# Designing an antibody against an MmcQ/YjbR family protein

The target is an MmcQ/YjbR family DNA-binding protein, or possibly one domain of it, from an Actinomycetota bacterium. The binder is an antibody Fv. All structures and binding effects here are model predictions, and experiments might show otherwise.

Target sequence: MVSWSEVEGIIATFRTCVPVAGDRREWCVNKKAIAWDRPLSQRDLKALGDQAPRGEVMAVHLPDVMIRDAWVQTVPGPCFVSPHFANYPAVLVDLEKADLQLVTELLNESYEYLLTR

Starting design: VH: EVQLVQSGAEVKKPGASVKVSCEASGYTFTSYYLNWVRQATGQGPEWMGWMYPESGDTGYAQKFQGRVTLTGDTSISTAYMELSSLRSEDTAVYYCARDPGFRPDDDYPGMDLWGRGTLVTVSS VL: DIVMTQSPSILSASVGDRVTITCRASQTVYNVLAWYQQKPAEAPKLLIYKASNLESGVPSRFSGSGSGTEFTLTISSLQPDDFGIYYCQQGFDNPENFGQGTKVEIK

Structure prediction before any mutation:
Amino acid sequence: MVSWSEVEGIIATFRTCVPVAGDRREWCVNKKAIAWDRPLSQRDLKALGDQAPRGEVMAVHLPDVMIRDAWVQTVPGPCFVSPHFANYPAVLVDLEKADLQLVTELLNESYEYLLTR
Amino acid sequence: EVQLVQSGAEVKKPGASVKVSCEASGYTFTSYYLNWVRQATGQGPEWMGWMYPESGDTGYAQKFQGRVTLTGDTSISTAYMELSSLRSEDTAVYYCARDPGFRPDDDYPGMDLWGRGTLVTVSS
Amino acid sequence: DIVMTQSPSILSASVGDRVTITCRASQTVYNVLAWYQQKPAEAPKLLIYKASNLESGVPSRFSGSGSGTEFTLTISSLQPDDFGIYYCQQGFDNPENFGQGTKVEIK
Repeated sequence: MVSWSEVEGIIATFRTCVPVAGDRREWCVNKKAIAWDRPLSQRDLKALGDQAPRGEVMAVHLPDVMIRDAWVQTVPGPCFVSPHFANYPAVLVDLEKADLQLVTELLNESYEYLLTR
Repeated sequence: EVQLVQSGAEVKKPGASVKVSCEASGYTFTSYYLNWVRQATGQGPEWMGWMYPESGDTGYAQKFQGRVTLTGDTSISTAYMELSSLRSEDTAVYYCARDPGFRPDDDYPGMDLWGRGTLVTVSS
Repeated sequence: DIVMTQSPSILSASVGDRVTITCRASQTVYNVLAWYQQKPAEAPKLLIYKASNLESGVPSRFSGSGSGTEFTLTISSLQPDDFGIYYCQQGFDNPENFGQGTKVEIK
């Protein structure tokens, strides 16, 4: 289980990563969201059915759909995708199932990618 | 009323600099990216860069890197574009335009609010 | 740089015609694509964002489709107010380029 405070702690180590003003947590690097609070929509819940996470969900921007799919295949409990993200290079993370090492690795990969874009 | 109000037309000589202002009203200035886009007569728009008012962060098109500076003053909800070492080919209408940034939800960037433009003429 | 190429460059049509404008990206921009209309002496006006989402206040005769590298803007029944120049723009990567434009002329 990873808390939003722990996510914020990891993000704070990134020099060019800024929080975005708004009603939900979001951080950006080079005008692109690196990570954001992404509650499941009704459409997501319908598509995922009984497998839908019940806890907090974070989206993380990844370099491409292939890399995203590799994370989902390698870590299928905490990492998942909904149809909304099928063709978009982001992974959804069930923060209840995730551990701090997984979240750190995902955020570092995203940060390294976005830093050069 | 939600609007971006730009400063007036400018006439400059080659080698000079120009600074165009863009004042936001009717929305939360710090919540949106400000883009600058120019358009020469008879040509398509040319994206120059963005500035995020809350952080002061910027990103520039490589073509303008080193000549353009984008800044903001959150106390008066105003963004600025300064272009240096002007040449005749910099003659264009310069627009500011906002967008909410790159997101996969319904906040994907399109520039949904534009200033009316500022004509900058560079001539000898 | 991602190159955005529009076709046709000029399109002449009659009121009531169905009009289709195509935009191609040199590499994938996913769905991060907007369409604008520009009338003489005016700033561009956003019509479509996220490839297919109609901006508030835009007539329902406008629609967008596509993803990846190929996109279309369709006007289902051309009206006299629809003449002008149409631009696509990708917002995925720096520089956030526009296409070269498609001029729509009313016969």

Binder residues are marked HC (heavy chain) or LC (light chain) and numbered sequentially along each chain. Unmarked residues belong to the target.

The starting design surrounds K31, a lysine in a target loop. HC Y33 and HC W50 lie against it, HC N35 hydrogen-bonds to it, and HC D99 and LC E96 form salt bridges with it. CDR-H3 extends across E26, W36 and R38, while the light chain meets K32, Y88, P89 and R117. Each variant is compared with the parent sequence, meaning the best design so far.

## 1. HC D105G + LC F92M

Given HC D105G + LC F92M, the variant is expected to surpass the parent sequence in binding. In CDR-H3, HC G105 trades the aspartate's salt bridge with R38 for a backbone hydrogen bond to H84. In CDR-L3, LC M92 keeps the backbone bond to K32. The pose shifts, bringing HC R103 against A33 and W36, perhaps because glycine lets the loop settle differently. Both mutations carry forward.

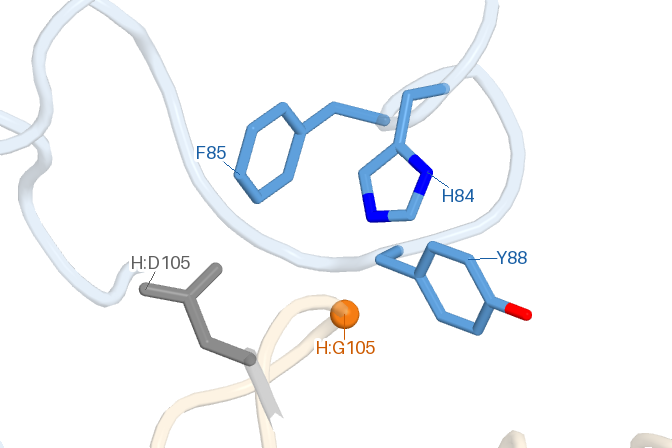
HC D105G near H84, F85 and Y88, with the old side chain gray, the new one orange and target residues blue. Dashes in these pictures mark polar contacts in a single prediction; the description keeps to bonds found in a majority of the models.

## 2. HC D106N + LC Y30L

For HC D106N + LC Y30L, predicted binding is much lower, and no reliable pose emerges. In the parent, HC D106 hydrogen-bonds to W36 and pairs with R38, while LC Y30 in CDR-L1 rests on Y88 and P89. Asparagine removes the charge and leucine the aromatic ring, so either loss could be responsible.

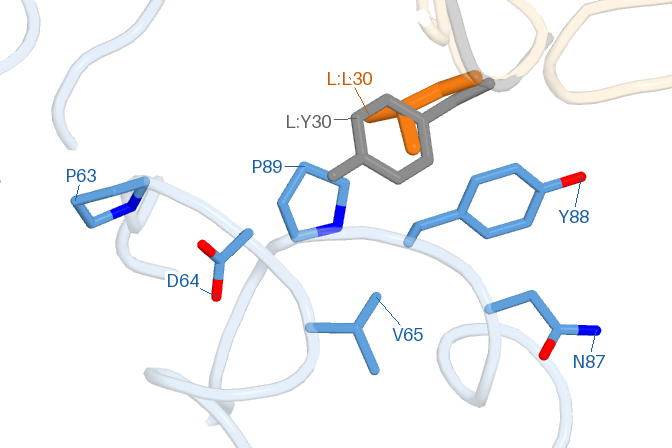
LC Y30L beside P63, D64, V65, N87, Y88 and P89.

## 3. HC G101S + HC G105D

Computed scoring places HC G101S + HC G105D about level with the parent sequence. HC G101 only grazes K31, whereas serine reaches V20 and hydrogen-bonds to E26. HC D105 replaces the backbone bond to H84 with bonds to W36 and R38. Neighboring HC P104 gains Y88 but leaves H61 and P89, so gains and losses may cancel. The parent stays.

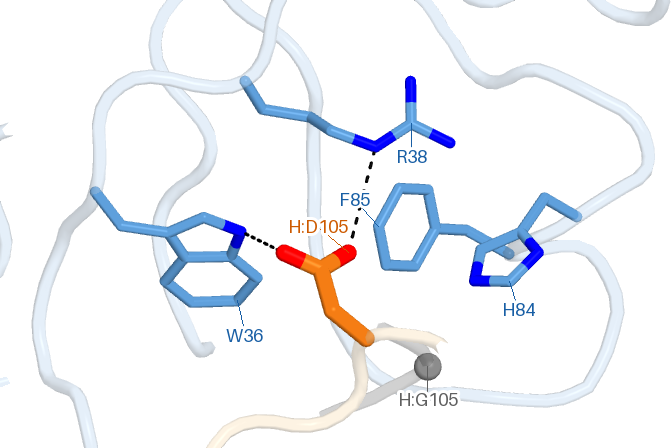
HC G105D with W36, R38, H84 and F85.

## 4. HC Y33R + HC P104Q

With HC Y33R + HC P104Q, the variant is expected to fall far short of the parent, and its placement is uncertain. Arginine puts a positive charge where the CDR-H1 tyrosine lies against K31, which plausibly causes repulsion. Glutamine also substitutes a flexible polar chain for the proline that contacts W36, H61 and P89.

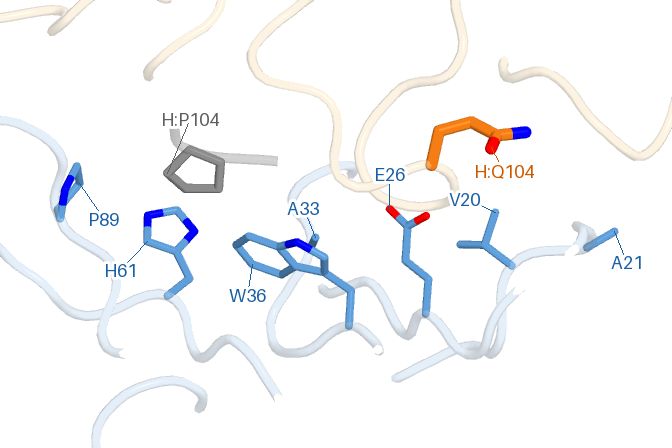
HC P104Q among V20, A21, E26, A33, W36, H61 and P89.

## 5. HC R103D + LC E96W

For HC R103D + LC E96W, modelled binding drops sharply, leaving no dependable pose. Both mutations remove a salt bridge. HC D103 brings a negative charge to the position that paired with E26, and LC W96 puts a bulky neutral ring in place of an acid serving K31.

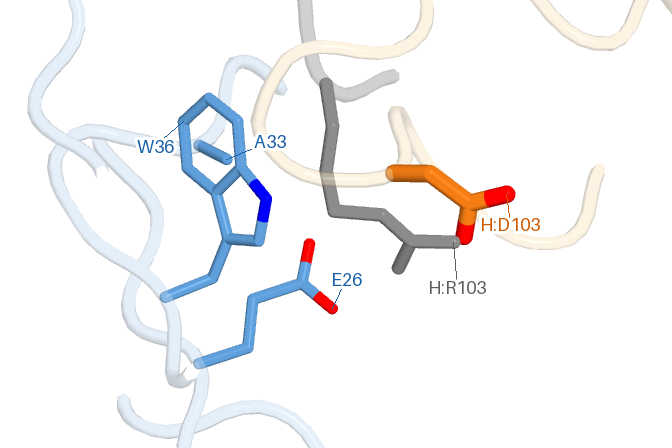
HC R103D near E26, A33 and W36.

## 6. HC W50V + LC N31Q

The prediction for HC W50V + LC N31Q puts it well below the parent, without a settled pose. HC W50 in CDR-H2 covers N30 and K31, a surface that valine is probably too small to span. Glutamine also lengthens the LC side chain touching Y88, and its share of the effect is unknown.

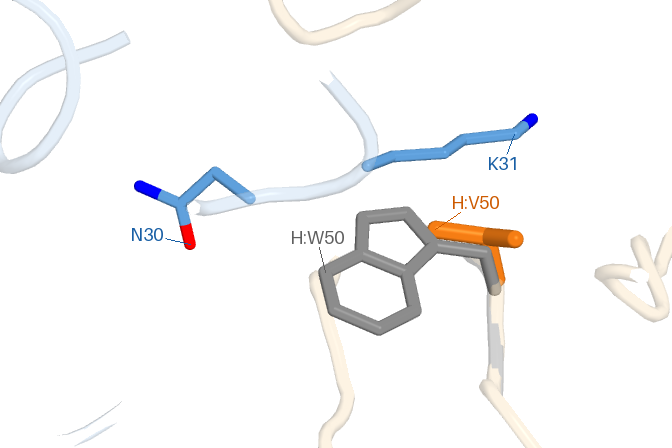
HC W50V beside N30 and K31.

## 7. HC Y33W + HC P104G

Given HC Y33W + HC P104G, the variant is expected to surpass the parent by a wide margin. The larger ring of HC W33 keeps K31 and adds C28. HC G104 gives up proline's packing but makes backbone hydrogen bonds to E26 and W36. Unlike proline, glycine has a backbone NH and considerable freedom, which may let the loop fit these strand residues. HC G105 now bonds to E26 too, although HC R103 loses its salt bridge there. Both mutations carry forward.

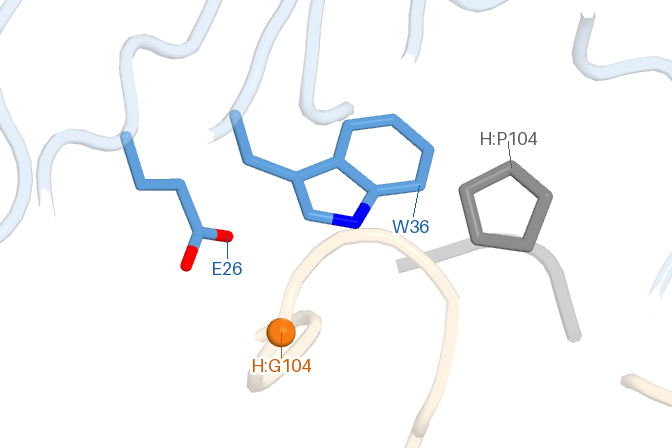
HC P104G with E26 and W36.

## 8. HC W33F + HC G104A

For HC W33F + HC G104A, predicted binding is far lower, and the complex cannot be placed reliably. Phenylalanine shrinks the ring covering C28 and K31. Alanine adds only a methyl group, but that could disturb the backbone geometry that reaches E26 and W36.

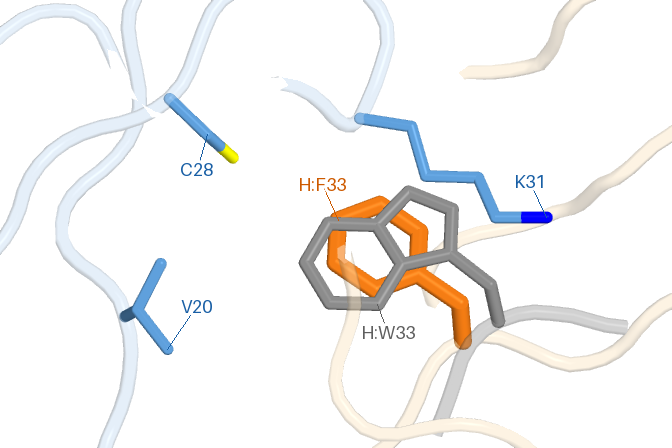
HC W33F near V20, C28 and K31.

## 9. HC Y52L + HC D106S

Computed scoring sets HC Y52L + HC D106S far below the parent, with no trustworthy pose. Leucine removes the CDR-H2 ring resting on V18. Serine is shorter than HC D106 and uncharged, so it may fail to preserve the hydrogen bond to H84 and the contact with F85 and Y88.

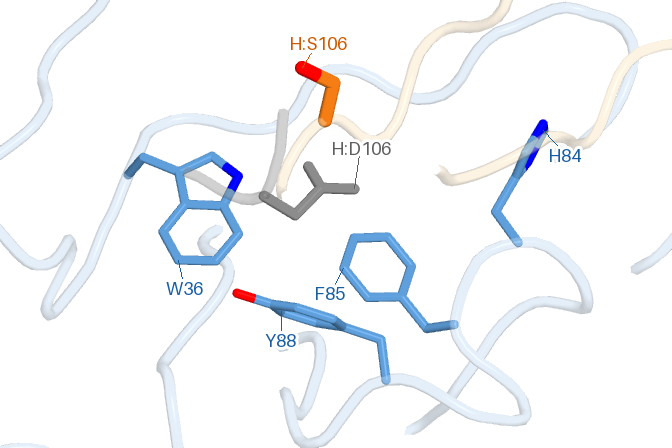
HC D106S among W36, H84, F85 and Y88.

## 10. HC W33F + HC G105D + LC M92Y

Given HC W33F + HC G105D + LC M92Y, the variant is expected to roughly equal the parent. HC F33 keeps K31 and exchanges C28 for V20. HC D105 trades a backbone bond to E26 for salt bridges with R24 and R38, and LC Y92 adds hydrogen bonds to H61 and Y113. However, HC G104 loses its bond to W36. The parent stays.

Phenylalanine is tolerated here, which casts suspicion on HC G104A in variant 8, though the accompanying mutations could be compensating.

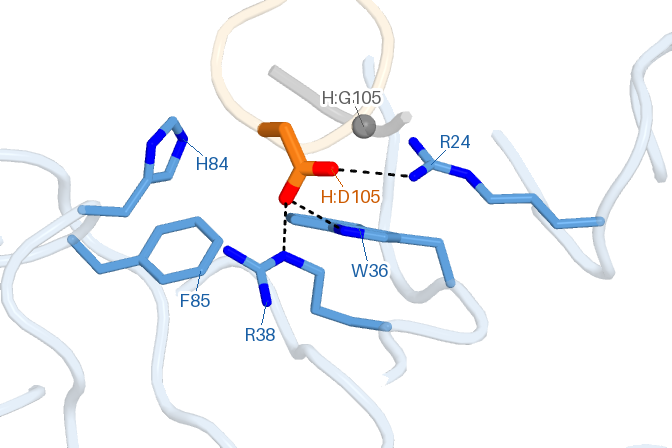
HC G105D with R24, W36, R38, H84 and F85.

## 11. HC F102S + HC Y108K + LC D93E

For HC F102S + HC Y108K + LC D93E, predicted binding is higher. HC S102 exchanges packing on K32 for a hydrogen bond to E26, and LC E93 swaps a salt bridge with R117 for a hydrogen bond to Y113. CDR-H2 gains contact with V18 and V20. HC Y108 hardly reached K31, and its replacement lysine sits near both K31 and K32. That like-charge approach does not explain the gain. All three mutations carry forward.

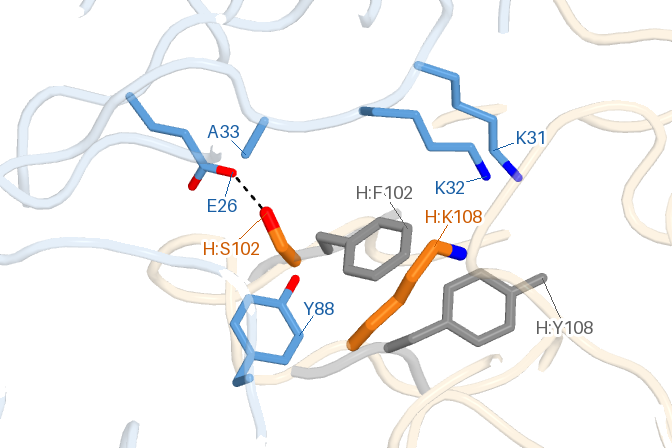
HC F102S + HC Y108K near E26, K31, K32, A33 and Y88.

## 12. HC G105E + LC V32E

The model places HC G105E + LC V32E below the parent. HC E105 replaces a backbone bond to Y88 with a salt bridge to R38, a hydrogen bond to W36 and broad packing. LC position 32 moves from brushing Y88 to lying against K32. Yet the pose shifts, and HC S102 loses E26 while HC D106 loses F85. The new contacts may come at the expense of the existing fit.

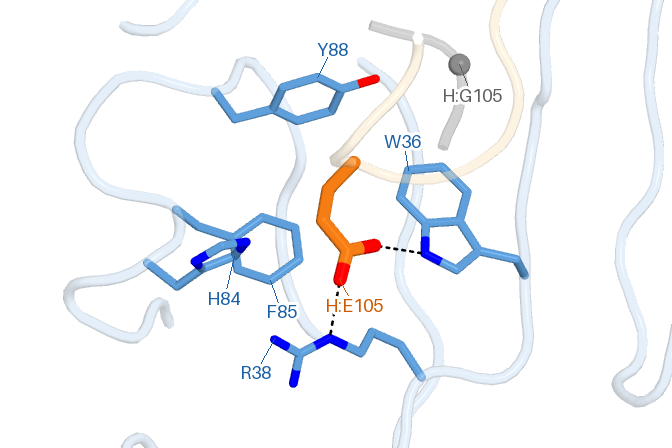
HC G105E among W36, R38, H84, F85 and Y88.

## 13. HC N35D + HC G104R + LC N31S

Given HC N35D + HC G104R + LC N31S, the variant is expected to fall short of the parent. HC D35 turns a hydrogen bond with K31 into a salt bridge. HC R104 keeps the backbone bond to E26 but loses the one to W36, and it pairs with D23 while approaching positive R24. LC S31 lets go of a faint contact with Y88. CDR-H2 also loses contacts with V18, V20 and A21, which may outweigh the new charge pairs.

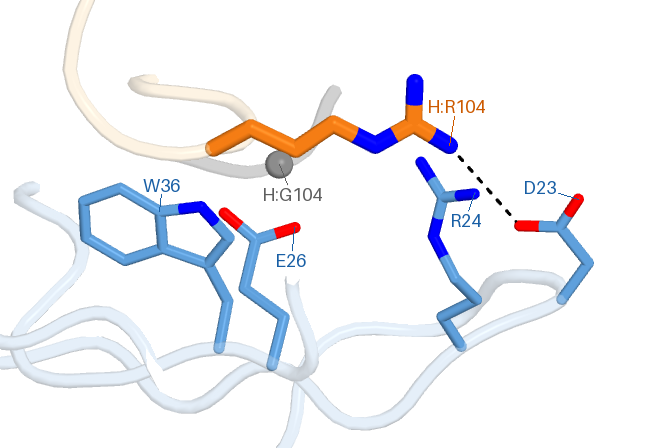
HC G104R with D23, R24, E26 and W36.

## 14. LC Y30F + LC N31L

For LC Y30F + LC N31L, modelled binding is much lower. LC Y30 hydrogen-bonds to the backbone of V65 and lies against V65, N87, Y88 and P89. Phenylalanine lacks the hydroxyl and retains only P89, suggesting that the hydroxyl holds the ring in place. LC L31 also loses the slight contact with Y88, so the tyrosine's role is not isolated.

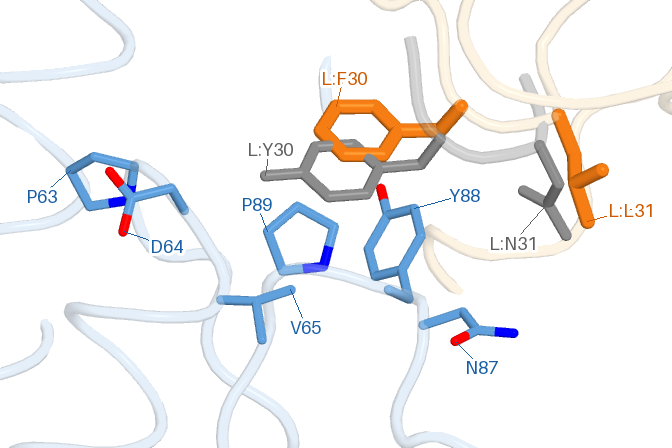
LC Y30F + LC N31L beside P63, D64, V65, N87, Y88 and P89.

## 15. HC Y52V + HC G104P

Computed scoring puts HC Y52V + HC G104P far below the parent, with no credible pose. Valine removes the tyrosine that covers V18 and V20 and bonds to the A21 backbone. Proline, which earlier designs accommodated, stiffens the loop and removes the NH from a backbone now bonded to E26 and W36.

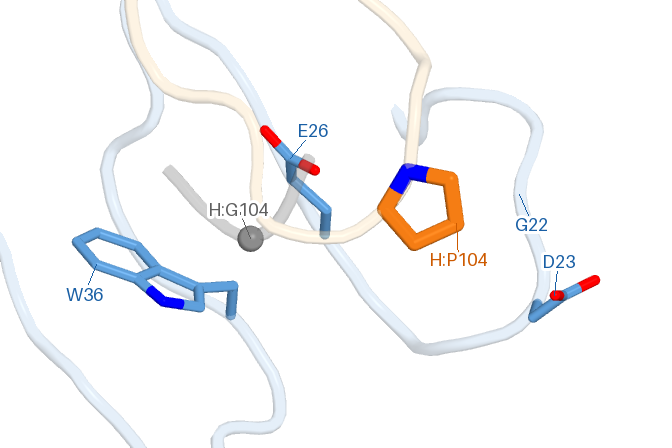
HC G104P near G22, D23, E26 and W36.

## What the predictions favor

The best design is variant 11, predicted to bind far better than the start and with a confidently modelled interface. It carries HC Y33W + F102S + P104G + D105G + Y108K and LC F92M + D93E.

Final design: VH: EVQLVQSGAEVKKPGASVKVSCEASGYTFTSYWLNWVRQATGQGPEWMGWMYPESGDTGYAQKFQGRVTLTGDTSISTAYMELSSLRSEDTAVYYCARDPGSRGGDDKPGMDLWGRGTLVTVSS VL: DIVMTQSPSILSASVGDRVTITCRASQTVYNVLAWYQQKPAEAPKLLIYKASNLESGVPSRFSGSGSGTEFTLTISSLQPDDFGIYYCQQGMENPENFGQGTKVEIK

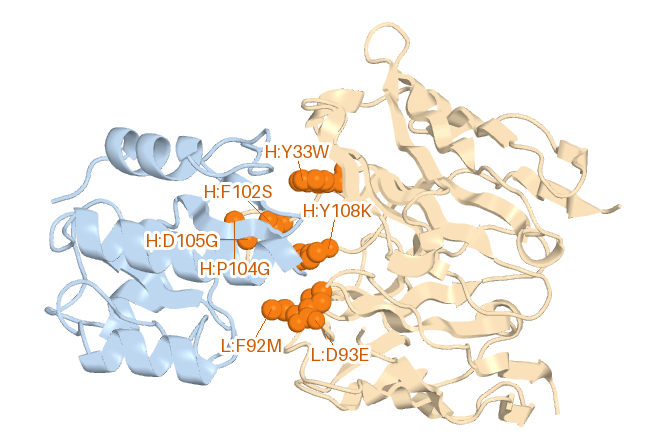
The final complex, with the target pale blue, the binder pale orange and side chains that differ from the start as orange spheres.

Because the mutations come in groups, individual preferences remain inferences. Around K31, the predictions favor aromatic rings at HC 33 and HC 50, a hydrogen-bonding asparagine at HC 35, and acids at HC 99 and LC 96. Along E26 and W36, they favor a compact, flexible CDR-H3, with serine at HC 102 and glycines at HC 104 and HC 105. Aspartate at HC 106 serves the H84, F85 and Y88 patch. Tyrosines at HC 52 and LC 30 hold the flanks by combining packing with hydrogen bonds to the target backbone, while LC E93 and LC N94 reach Y113 and R117.

The predictions argue against stripping away those rings or acids, placing arginine at HC 33, reversing the charge of HC R103, or replacing HC G104 once its backbone is engaged. They also caution against pursuing extra salt bridges at the cost of the existing fit, since variants that add them at HC 35, HC 104 or HC 105 bring no predicted gain.